Minibinder design against a bacterial HPt domain

The target is a bacterial protein containing a histidine phosphotransfer (HPt) domain. Its binding site is a mostly helical surface, with a hydrophobic patch bordered by charged side chains.

Target sequence: MQPLLKKETIDTIRVLAGGNEHVIEELFQSFLKESKELLLDIRQAVDTEDWQKLQFDVHTLKGLCGTIGASALFEVCKILNDDLKQSNLSSADELTNEAQRIYEDLVVFIAKNYKVYYEA

Starting minibinder, 86 residues: MSSAERVYEAVRRIIETPDEERNGPLLAELRREFRAARARGASGRELIEAAQRMADRFPEATGGKNPEVNRKGDFAVMVARALARQ

Predicted complex (target, then binder):
């Protein structure tokens, strides 16, 4: 089971940010905002069967998750991305719903553990 | 040097510098170059792409085998994306 957020990755980012917690806060805010926008676009792409848009947006979200260490969301995006590469659309709706649930959990987790508050 | 090239070079310095104590000034430089480029009309997307090109260059040169370089590149691109949204 993948964690909501890999502490090791955040610790590495903190070192790279020179220990500046304002940089960390900015990165969390940017990630949560962009991920919300991508998830809205992903939901719309699934609902309108825009599979090229879906593939692009899922790939983008996967990359953001990998960089910030959002491993649970990353894993769902990876499965969906791999499915789309093979033209397997059968689980797209279910995986999109799961990604949304994980994102909502991640918003709460980040607020609780890092005191960064984002309105999802 | 173009605006995008200045962002590219600022990212390069972050990736190439082993001393984490220098990251504060290097991040300030990236922010400064990014904002100056935006003020001169460069799009956030163009500047993110420049950051990504530099981040990709080091894995190509090392065959993708240096995790520290990869993390610094990923970090720099993440900062650029955050700046584009400000």
């Amino acid at each position: 089971m993948q964690p909501l957020l890999k502490k090791e990755t955040i610790d590495t980012i903190r070192v790279l940010a020179g220990g500046n917690e304002h940089v960390i806060e900015e990165l969390f805010q940017s990630f949560l905002k962009e991920s919300k926008e991508l998830l809205l676009d992903i939901r719309q792409a699934v609902d309108t069967e825009d599979w090229q848009k879906l593939q692009f947006d899922v790939h983008t979200l996967k990359g953001l998750c990998g960089t910030i260490g959002a491993s649970a969301l990353f894993e769902v995006c990876k499965i969906l991305n791999d499915d789309l590469k093979q033209s397997n659309l059968s689980s797209a709706d279910e995986l999109t719903n799961e990604a949304q649930r994980i994102y909502e959990d991640l918003v709460v987790f980040i607020a609780k553990n890092y005191k960064v508050y984002y309105e999802a | 040097m173009s605006s995008a090239e200045r962002v590219y070079e600022a990212v390069r310095r972050i990736i190439e510098t082993p001393d984490e104590e220098r990251n504060g000034p290097l991040l300030a430089e990236l922010r400064r170059e990014f904002r100056a480029a935006r003020a001169r009309g460069a799009s956030g997307r163009e500047l993110i792409e420049a950051a990504q090109r530099m981040a990709d260059r080091f894995p190509e040169a090392t065959g993708g085998k240096n995790p520290e370089v990869n993390r610094k590149g990923d970090f720099a691109v993440m900062v650029a994306r955050a700046l584009a949204r400000q």

The patch includes target Ile13, Leu16, Ala17, Val23, Leu27, Leu64 and Ile68, with target Glu26, Lys33, Glu34 and Glu37 alongside. The binder meets it with helices 2 and 4. Below, residues belong to the binder unless labelled as the target's. Each variant is made from, and compared with, the best design so far, called the parent. All structures and binding effects here are computed, and none has been measured in the laboratory.

Variant 1. R71L replaces a helix 4 arginine that only grazes target Thr12 and Leu16. The variant is predicted to bind the target worse and is dropped. It has no reliable pose, and the arginine's faint contacts do not explain the loss.

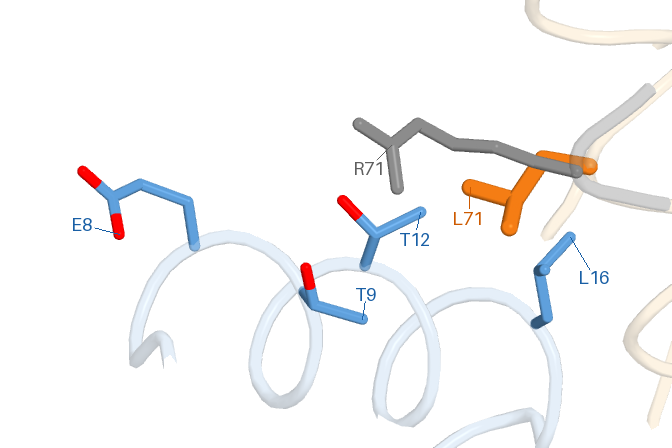
R71L near target Thr12 and Leu16, with the old side chain in gray, the new one in orange and target residues in blue. Each close-up shows one of several predicted models, with close polar atoms joined by dashes; some don't hold up in repeat predictions, and the text doesn't count them.

Variant 2. R31E reverses the charge of a helix 2 residue that forms a salt bridge with target Glu26. The predicted effect on binding is strongly negative, and the parent stays. The binder cannot be placed with confidence, plausibly because an attraction has become a repulsion between two carboxylates.

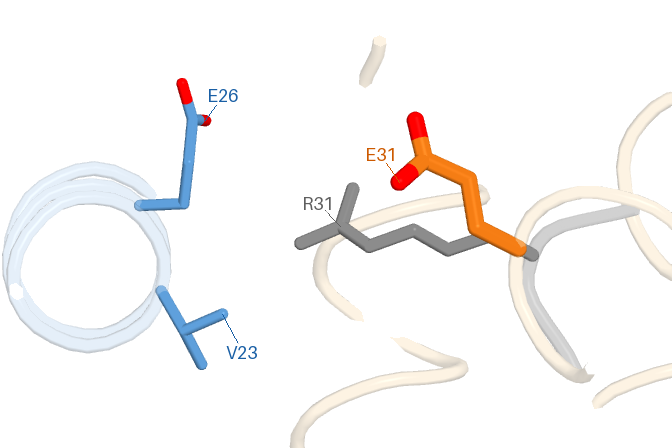
R31E with target Val23 and Glu26.

Variant 3. A82M lengthens a helix 4 alanine that just reaches target Glu26, Leu27 and Ser30. The model says the mutation greatly weakens the interface, so it is not kept. No dependable pose emerges. This parent may be unable to accommodate the longer side chain.

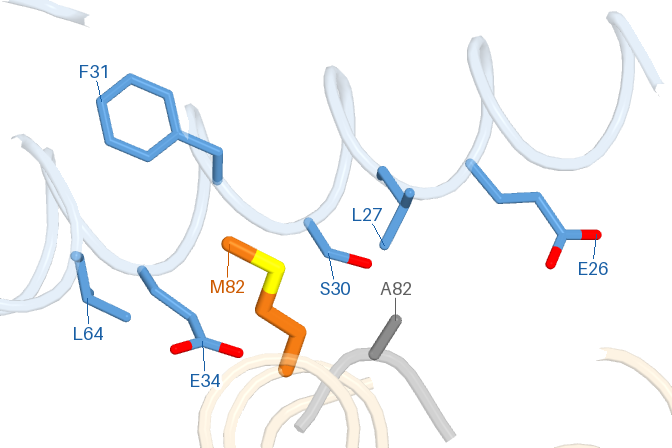
A82M among target Glu26, Leu27, Ser30 and their neighbours.

Variant 4. Q52E puts a negative charge on helix 3, where the glutamine has no lasting contact with the target. Incorporating it is expected to reduce affinity sharply, and it is discarded. The binding mode becomes uncertain, for reasons the contacts do not reveal.

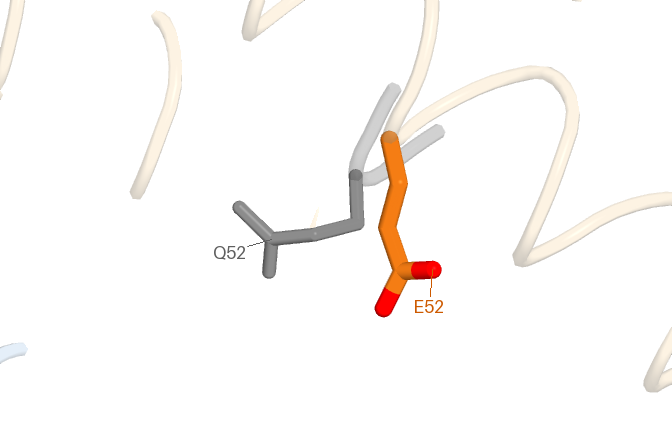
Q52E, with no target residue close enough to draw.

Variant 5. R81M removes a helix 4 arginine that pairs with target Glu34 and rests against target Leu64. The variant is predicted to bind far worse, so Arg81 stays. No pose can be trusted. Methionine can mimic the arginine's hydrocarbon stem but not its charge, which suggests that the salt bridge matters.

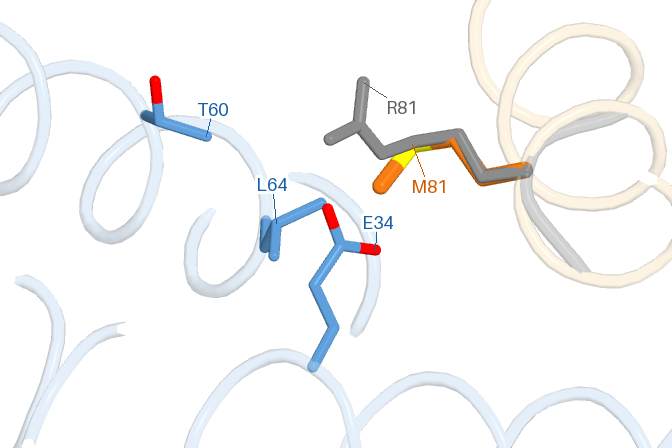
R81M laid onto the parent's pose, with target Glu34, Thr60 and Leu64.

Variant 6. E20M, K72F and M78Q come together. In the parent, Glu20 touches target Val15, Lys72 touches target Leu16, and Met78 nestles among target Ile13, Leu27, Thr67 and Ile68. The computed effect on binding is strongly negative, and all three are dropped. The complex is poorly defined. A polar amide at 78 may suit the hydrophobic patch badly, but no mutation is isolated here.

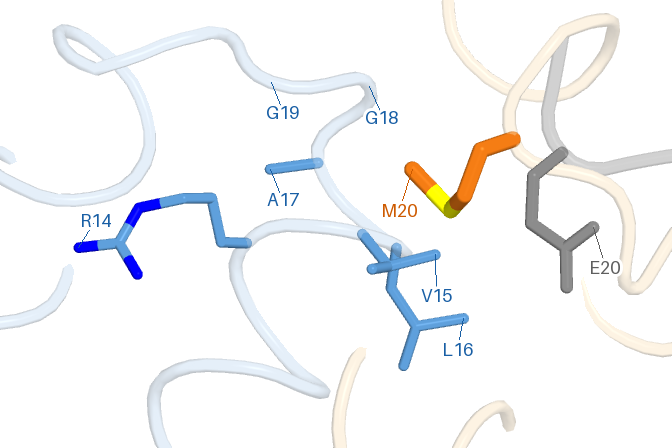
E20M laid onto the parent's pose, beside target Arg14 through Gly19.

Variant 7. K72Q, D74G and R85K all alter helix 4. Lys72 lies against target Leu16 and Asp74 against target Thr67, while Arg85 touches target Glu34 and forms a salt bridge with target Glu37. The model says the set greatly weakens the interface, and the parent stays. No clear pose results. Glycine may destabilize the helix, although either other mutation could contribute.

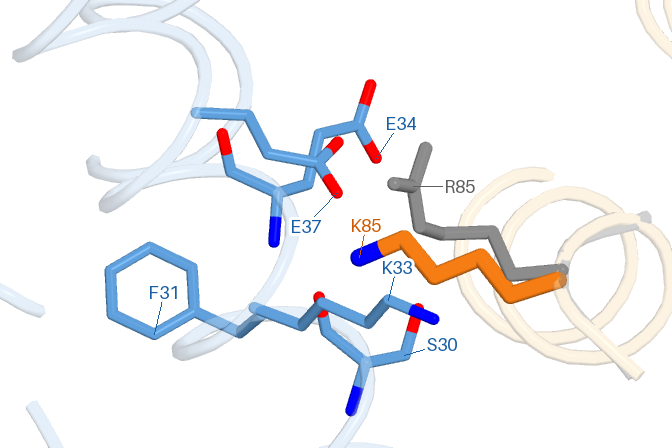
R85K laid onto the parent's pose, near target Lys33, Glu34 and Glu37.

Variant 8. A4E and M54A change residues in helices 1 and 3 that make no steady target contact, and V79Y enlarges a helix 4 valine that brushes target Leu27. Incorporating them is predicted to boost affinity, and this variant becomes the parent. Tyr79 lies against target Val23 and Leu27 and hydrogen-bonds to target Glu26, and Phe75 now also reaches target Val23. Glu4 and Ala54 gain no contacts. Tyrosine's ring and hydroxyl plausibly suit this boundary between nonpolar and charged surface, but its share of the gain is not isolated.

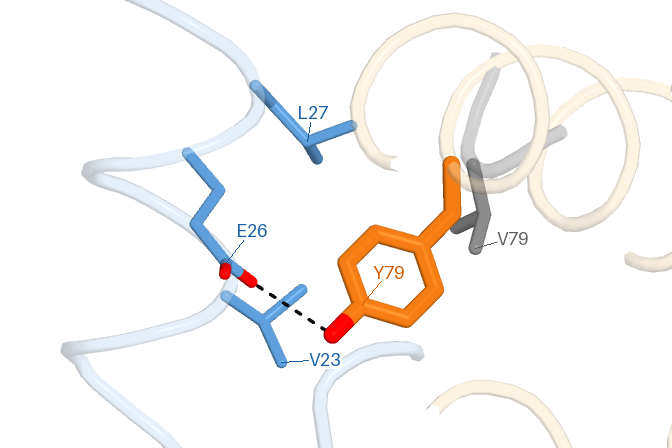
V79Y with target Val23, Glu26 and Leu27.

Variant 9. A54L, M78L and Y79V are combined. Ala54 is off the interface, Met78 touches target Leu27, Thr67 and Ile68, and Tyr79 engages target Val23, Glu26 and Leu27. The variant is predicted to bind far worse and is set aside. Its placement is unreliable. Losing the tyrosine's reach and hydrogen bond is one likely cause, though the two leucines cannot be excluded.

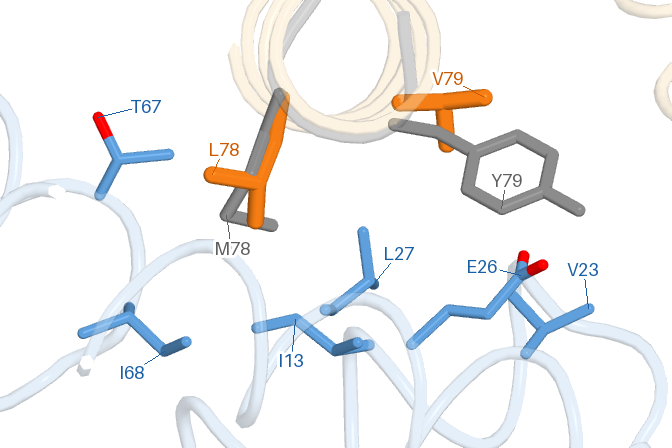
M78L and Y79V near target Val23, Glu26, Leu27, Thr67 and Ile68.

Variant 10. S2P changes a loop serine near the N-terminus that has no regular partner on the target. The predicted effect on binding is neutral, and Ser2 is retained. Proline makes no steady contact either, and its rigidity probably costs little at a chain end.

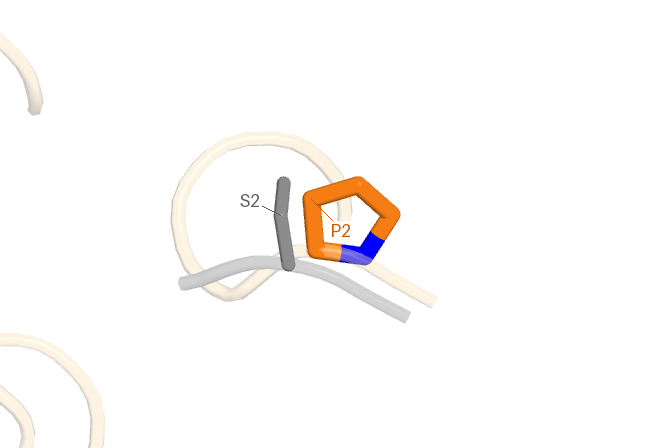
S2P, with no target residue within drawing distance.

Variant 11. F75L shrinks a helix 4 residue whose ring contacts target Ile13, Leu16, Ala17, Val23 and Leu27. The model says this weakens the interface, so Phe75 stays. Leu75 reaches only target Leu16, and Glu20 loses its contact with target Val15. Hydrophobicity alone seems insufficient here, since leucine cannot span the patch as the ring does.

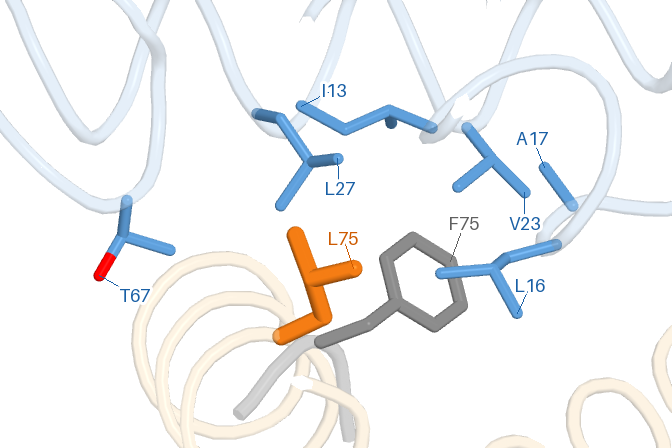
F75L among target Ile13, Leu16, Ala17, Val23 and Leu27.

Variant 12. E21S removes a charge from helix 2, at a position with no persistent target contact. Incorporating it is predicted to boost affinity greatly, and the variant becomes the parent. Ser21 has no persistent contact either, so direct interactions do not explain the gain. Less negative charge near an acidic target surface is one possibility.

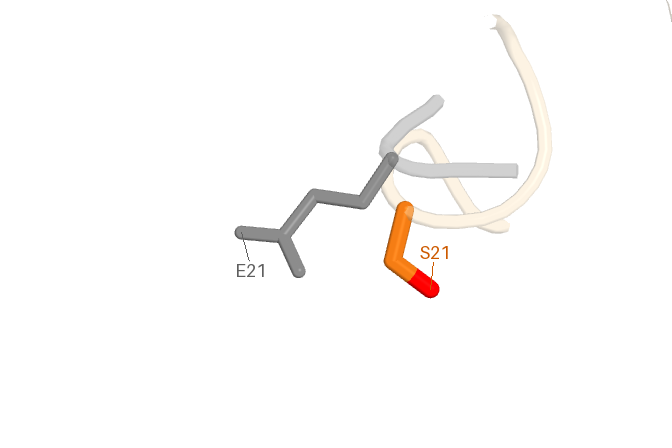
E21S, with no target residue near enough to show.

Variant 13. N23M and L27I alter helix 2, and M78S alters helix 4. Asn23 hydrogen-bonds to the backbone of target Val15 and touches target Leu16. The binder's Leu27 meets target Ala17 and Val23, and Met78 covers target Leu27, Leu64, Thr67 and Ile68. The variant is predicted to bind worse and is dropped. Met23 keeps only target Leu16, Ile27 meets target Ala17 and Asn20, Ser78 hardly reaches the target, and Arg81 leaves target Leu64. Lost packing and the missing hydrogen bond apparently outweigh the gains, which include salt bridges from Arg31 to target Glu26 and from Arg85 to target Glu34.

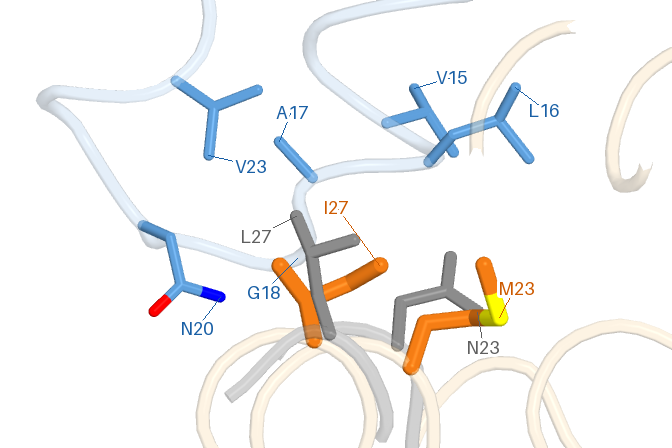
L27I and N23M near target Val15, Leu16, Ala17, Asn20 and Val23.

Variant 14. A82M is made again, in a parent whose Ala82 still only skims target Glu26, Leu27 and Ser30. The predicted effect on binding is positive, and the mutation is carried forward. Met82 packs against all three, while Phe75 loses target Val23 and Tyr79 loses target Leu27 and its hydrogen bond to target Glu26. Methionine probably fills spare room. The contrast with variant 3 suggests that its value depends on the mutations acquired since.

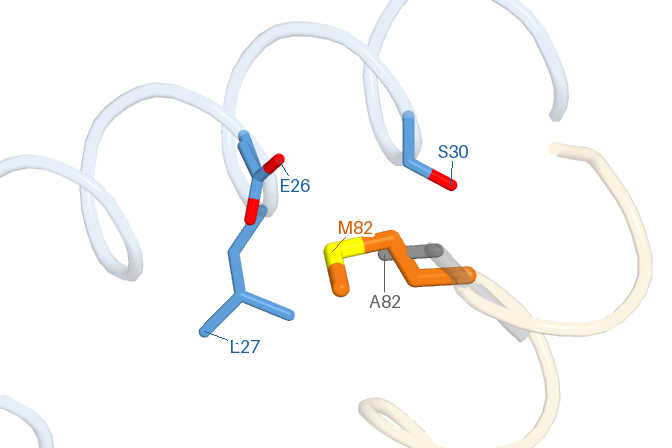
A82M with target Glu26, Leu27 and Ser30.

Variant 15. D74L, R85W and Q86K are made together. Asp74 touches target Thr67, Arg85 touches target Glu34 and pairs with target Glu37, and the terminal Gln86 hydrogen-bonds to target Glu26. The model says the combination severely weakens the interface, and the parent stays. No convincing pose is found. Hydrophobic groups at 74 and 85 may suit their polar surroundings poorly, but the effects cannot be separated.

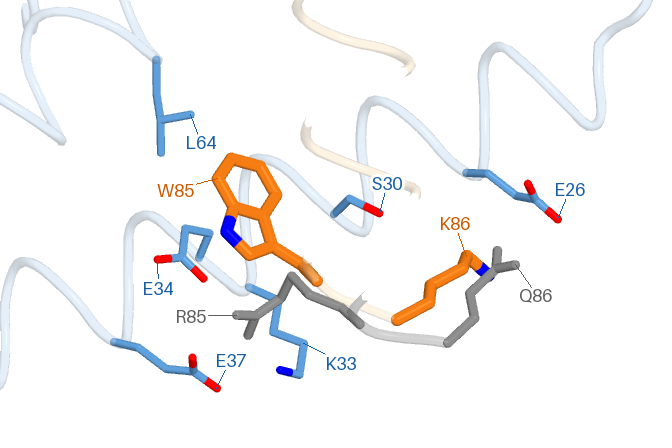
R85W and Q86K near target Glu26, Lys33, Glu34 and Glu37.

Variant 16. L27P replaces the helix 2 leucine that rests on target Ala17 and Val23. Incorporating it is expected to reduce affinity steeply, so it is rejected. The binder has no well-defined placement. Proline lacks a backbone amide hydrogen and probably distorts the helix, besides removing the leucine's packing.

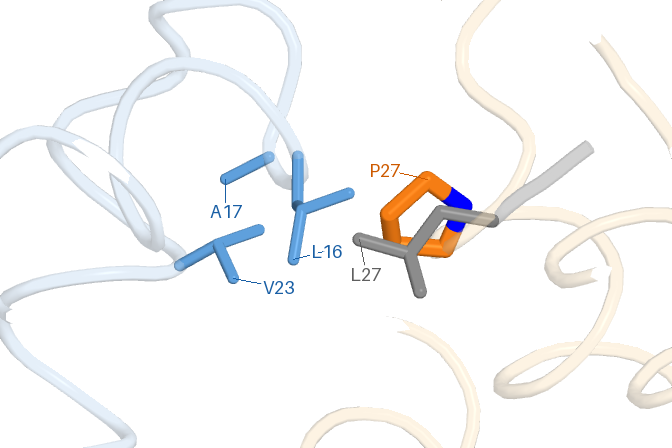
L27P with target Leu16, Ala17 and Val23.

Variant 17. Q86K, now alone, replaces the glutamine that hydrogen-bonds to target Glu26. The variant is predicted to bind about as well, and Gln86 is retained. Lys86 forms a salt bridge with the same glutamate, apparently an even trade. This points toward D74L, R85W or the combination as the problem in variant 15.

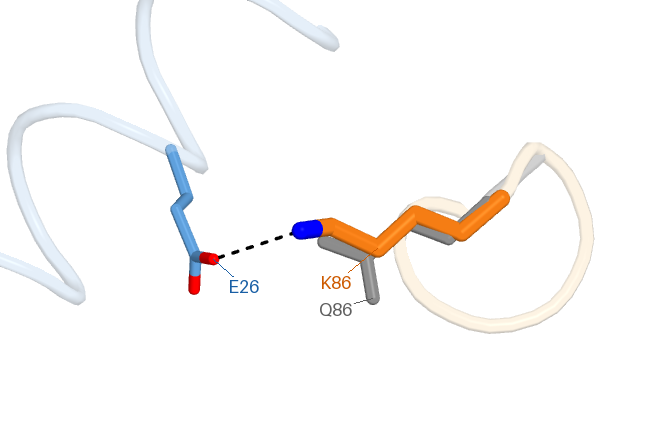
Q86K with target Glu26.

Variant 18. M78L, also alone, changes the methionine lying against target Leu27, Thr67 and Ile68. The computed effect on binding is neutral, and Met78 stays. Leu78 keeps target Leu27 and Thr67 but loses target Ile68, while Arg81 picks up target Leu64. A similarly sized hydrophobic residue seems adequate, making this mutation a less likely cause of the loss in variant 9.

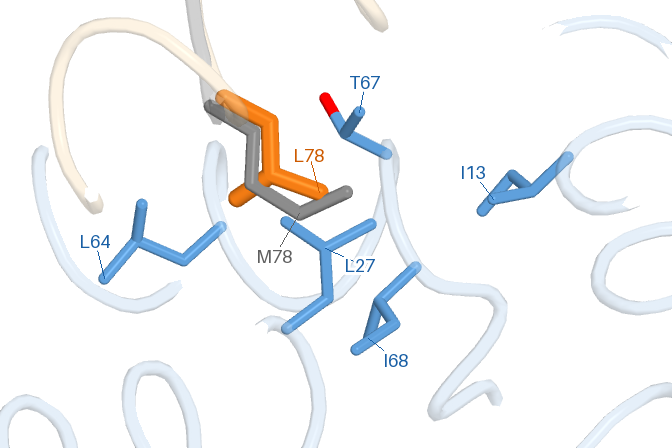
M78L among target Ile13, Leu27, Leu64, Thr67 and Ile68.

Variant 19. R85S shortens the arginine that touches target Glu34 and pairs with target Glu37, close to the like charge of target Lys33. The model says the interface remains about as strong, and the parent is kept. Ser85 only grazes target Ser30 and Lys33, and Met78 gains target Leu64. Relief from repulsion may offset the lost salt bridge.

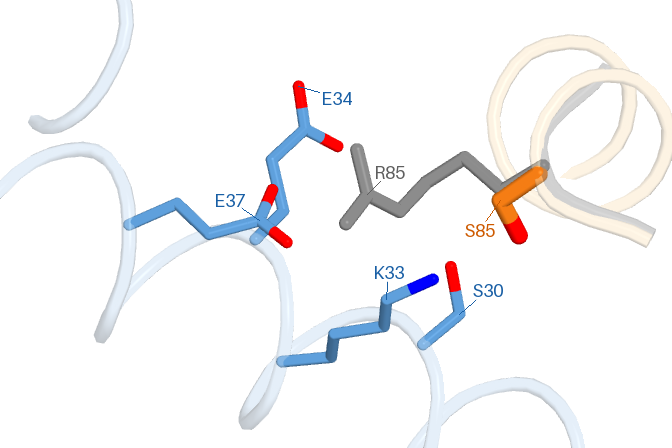
R85S with target Ser30, Lys33, Glu34 and Glu37.

The best design overall is variant 14, which carries A4E, E21S, M54A, V79Y and A82M. Its interface is modelled with confidence, and it is predicted to bind far better than the starting design.

Final sequence: MSSEERVYEAVRRIIETPDESRNGPLLAELRREFRAARARGASGRELIEAAQRAADRFPEATGGKNPEVNRKGDFAVMYARMLARQ

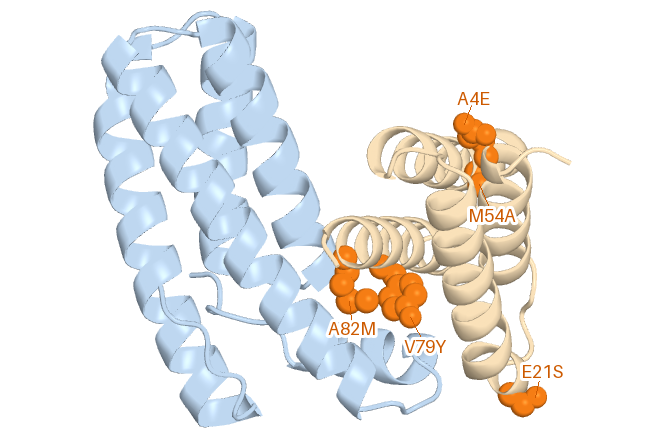
The final complex, with the target in pale blue, the binder in pale orange and side chains that differ from the start as orange spheres.

The predictions favor a binder whose helix 4 covers the hydrophobic patch with large side chains. Phe75 does better than leucine over target Ile13, Leu16 and Ala17, while either methionine or leucine serves at 78. Tyr79, introduced within a favorable set, covers target Val23. Met82 adds packing around target Leu27, but helps only in the parent that already carries the other retained mutations. On helix 2, Asn23 bonds to the target backbone and the binder's Leu27 extends the nonpolar face. Serine is strongly preferred to glutamate at 21, despite making no steady contact.

Around the patch, the predictions favor Arg81 opposite target Glu34 and, at least in the starting design, Arg31 opposite target Glu26. Positions 85 and 86 are more forgiving, accepting serine and lysine respectively. The changes to avoid are an acid at 31, loss of the charge at 81, a smaller residue at 75 and proline within helix 2. Polar residues at 78 and replacements of Asp74 are suspect, though seen only in combinations. R71L and Q52E also lower predicted binding, so a position with little target contact is not necessarily free to change.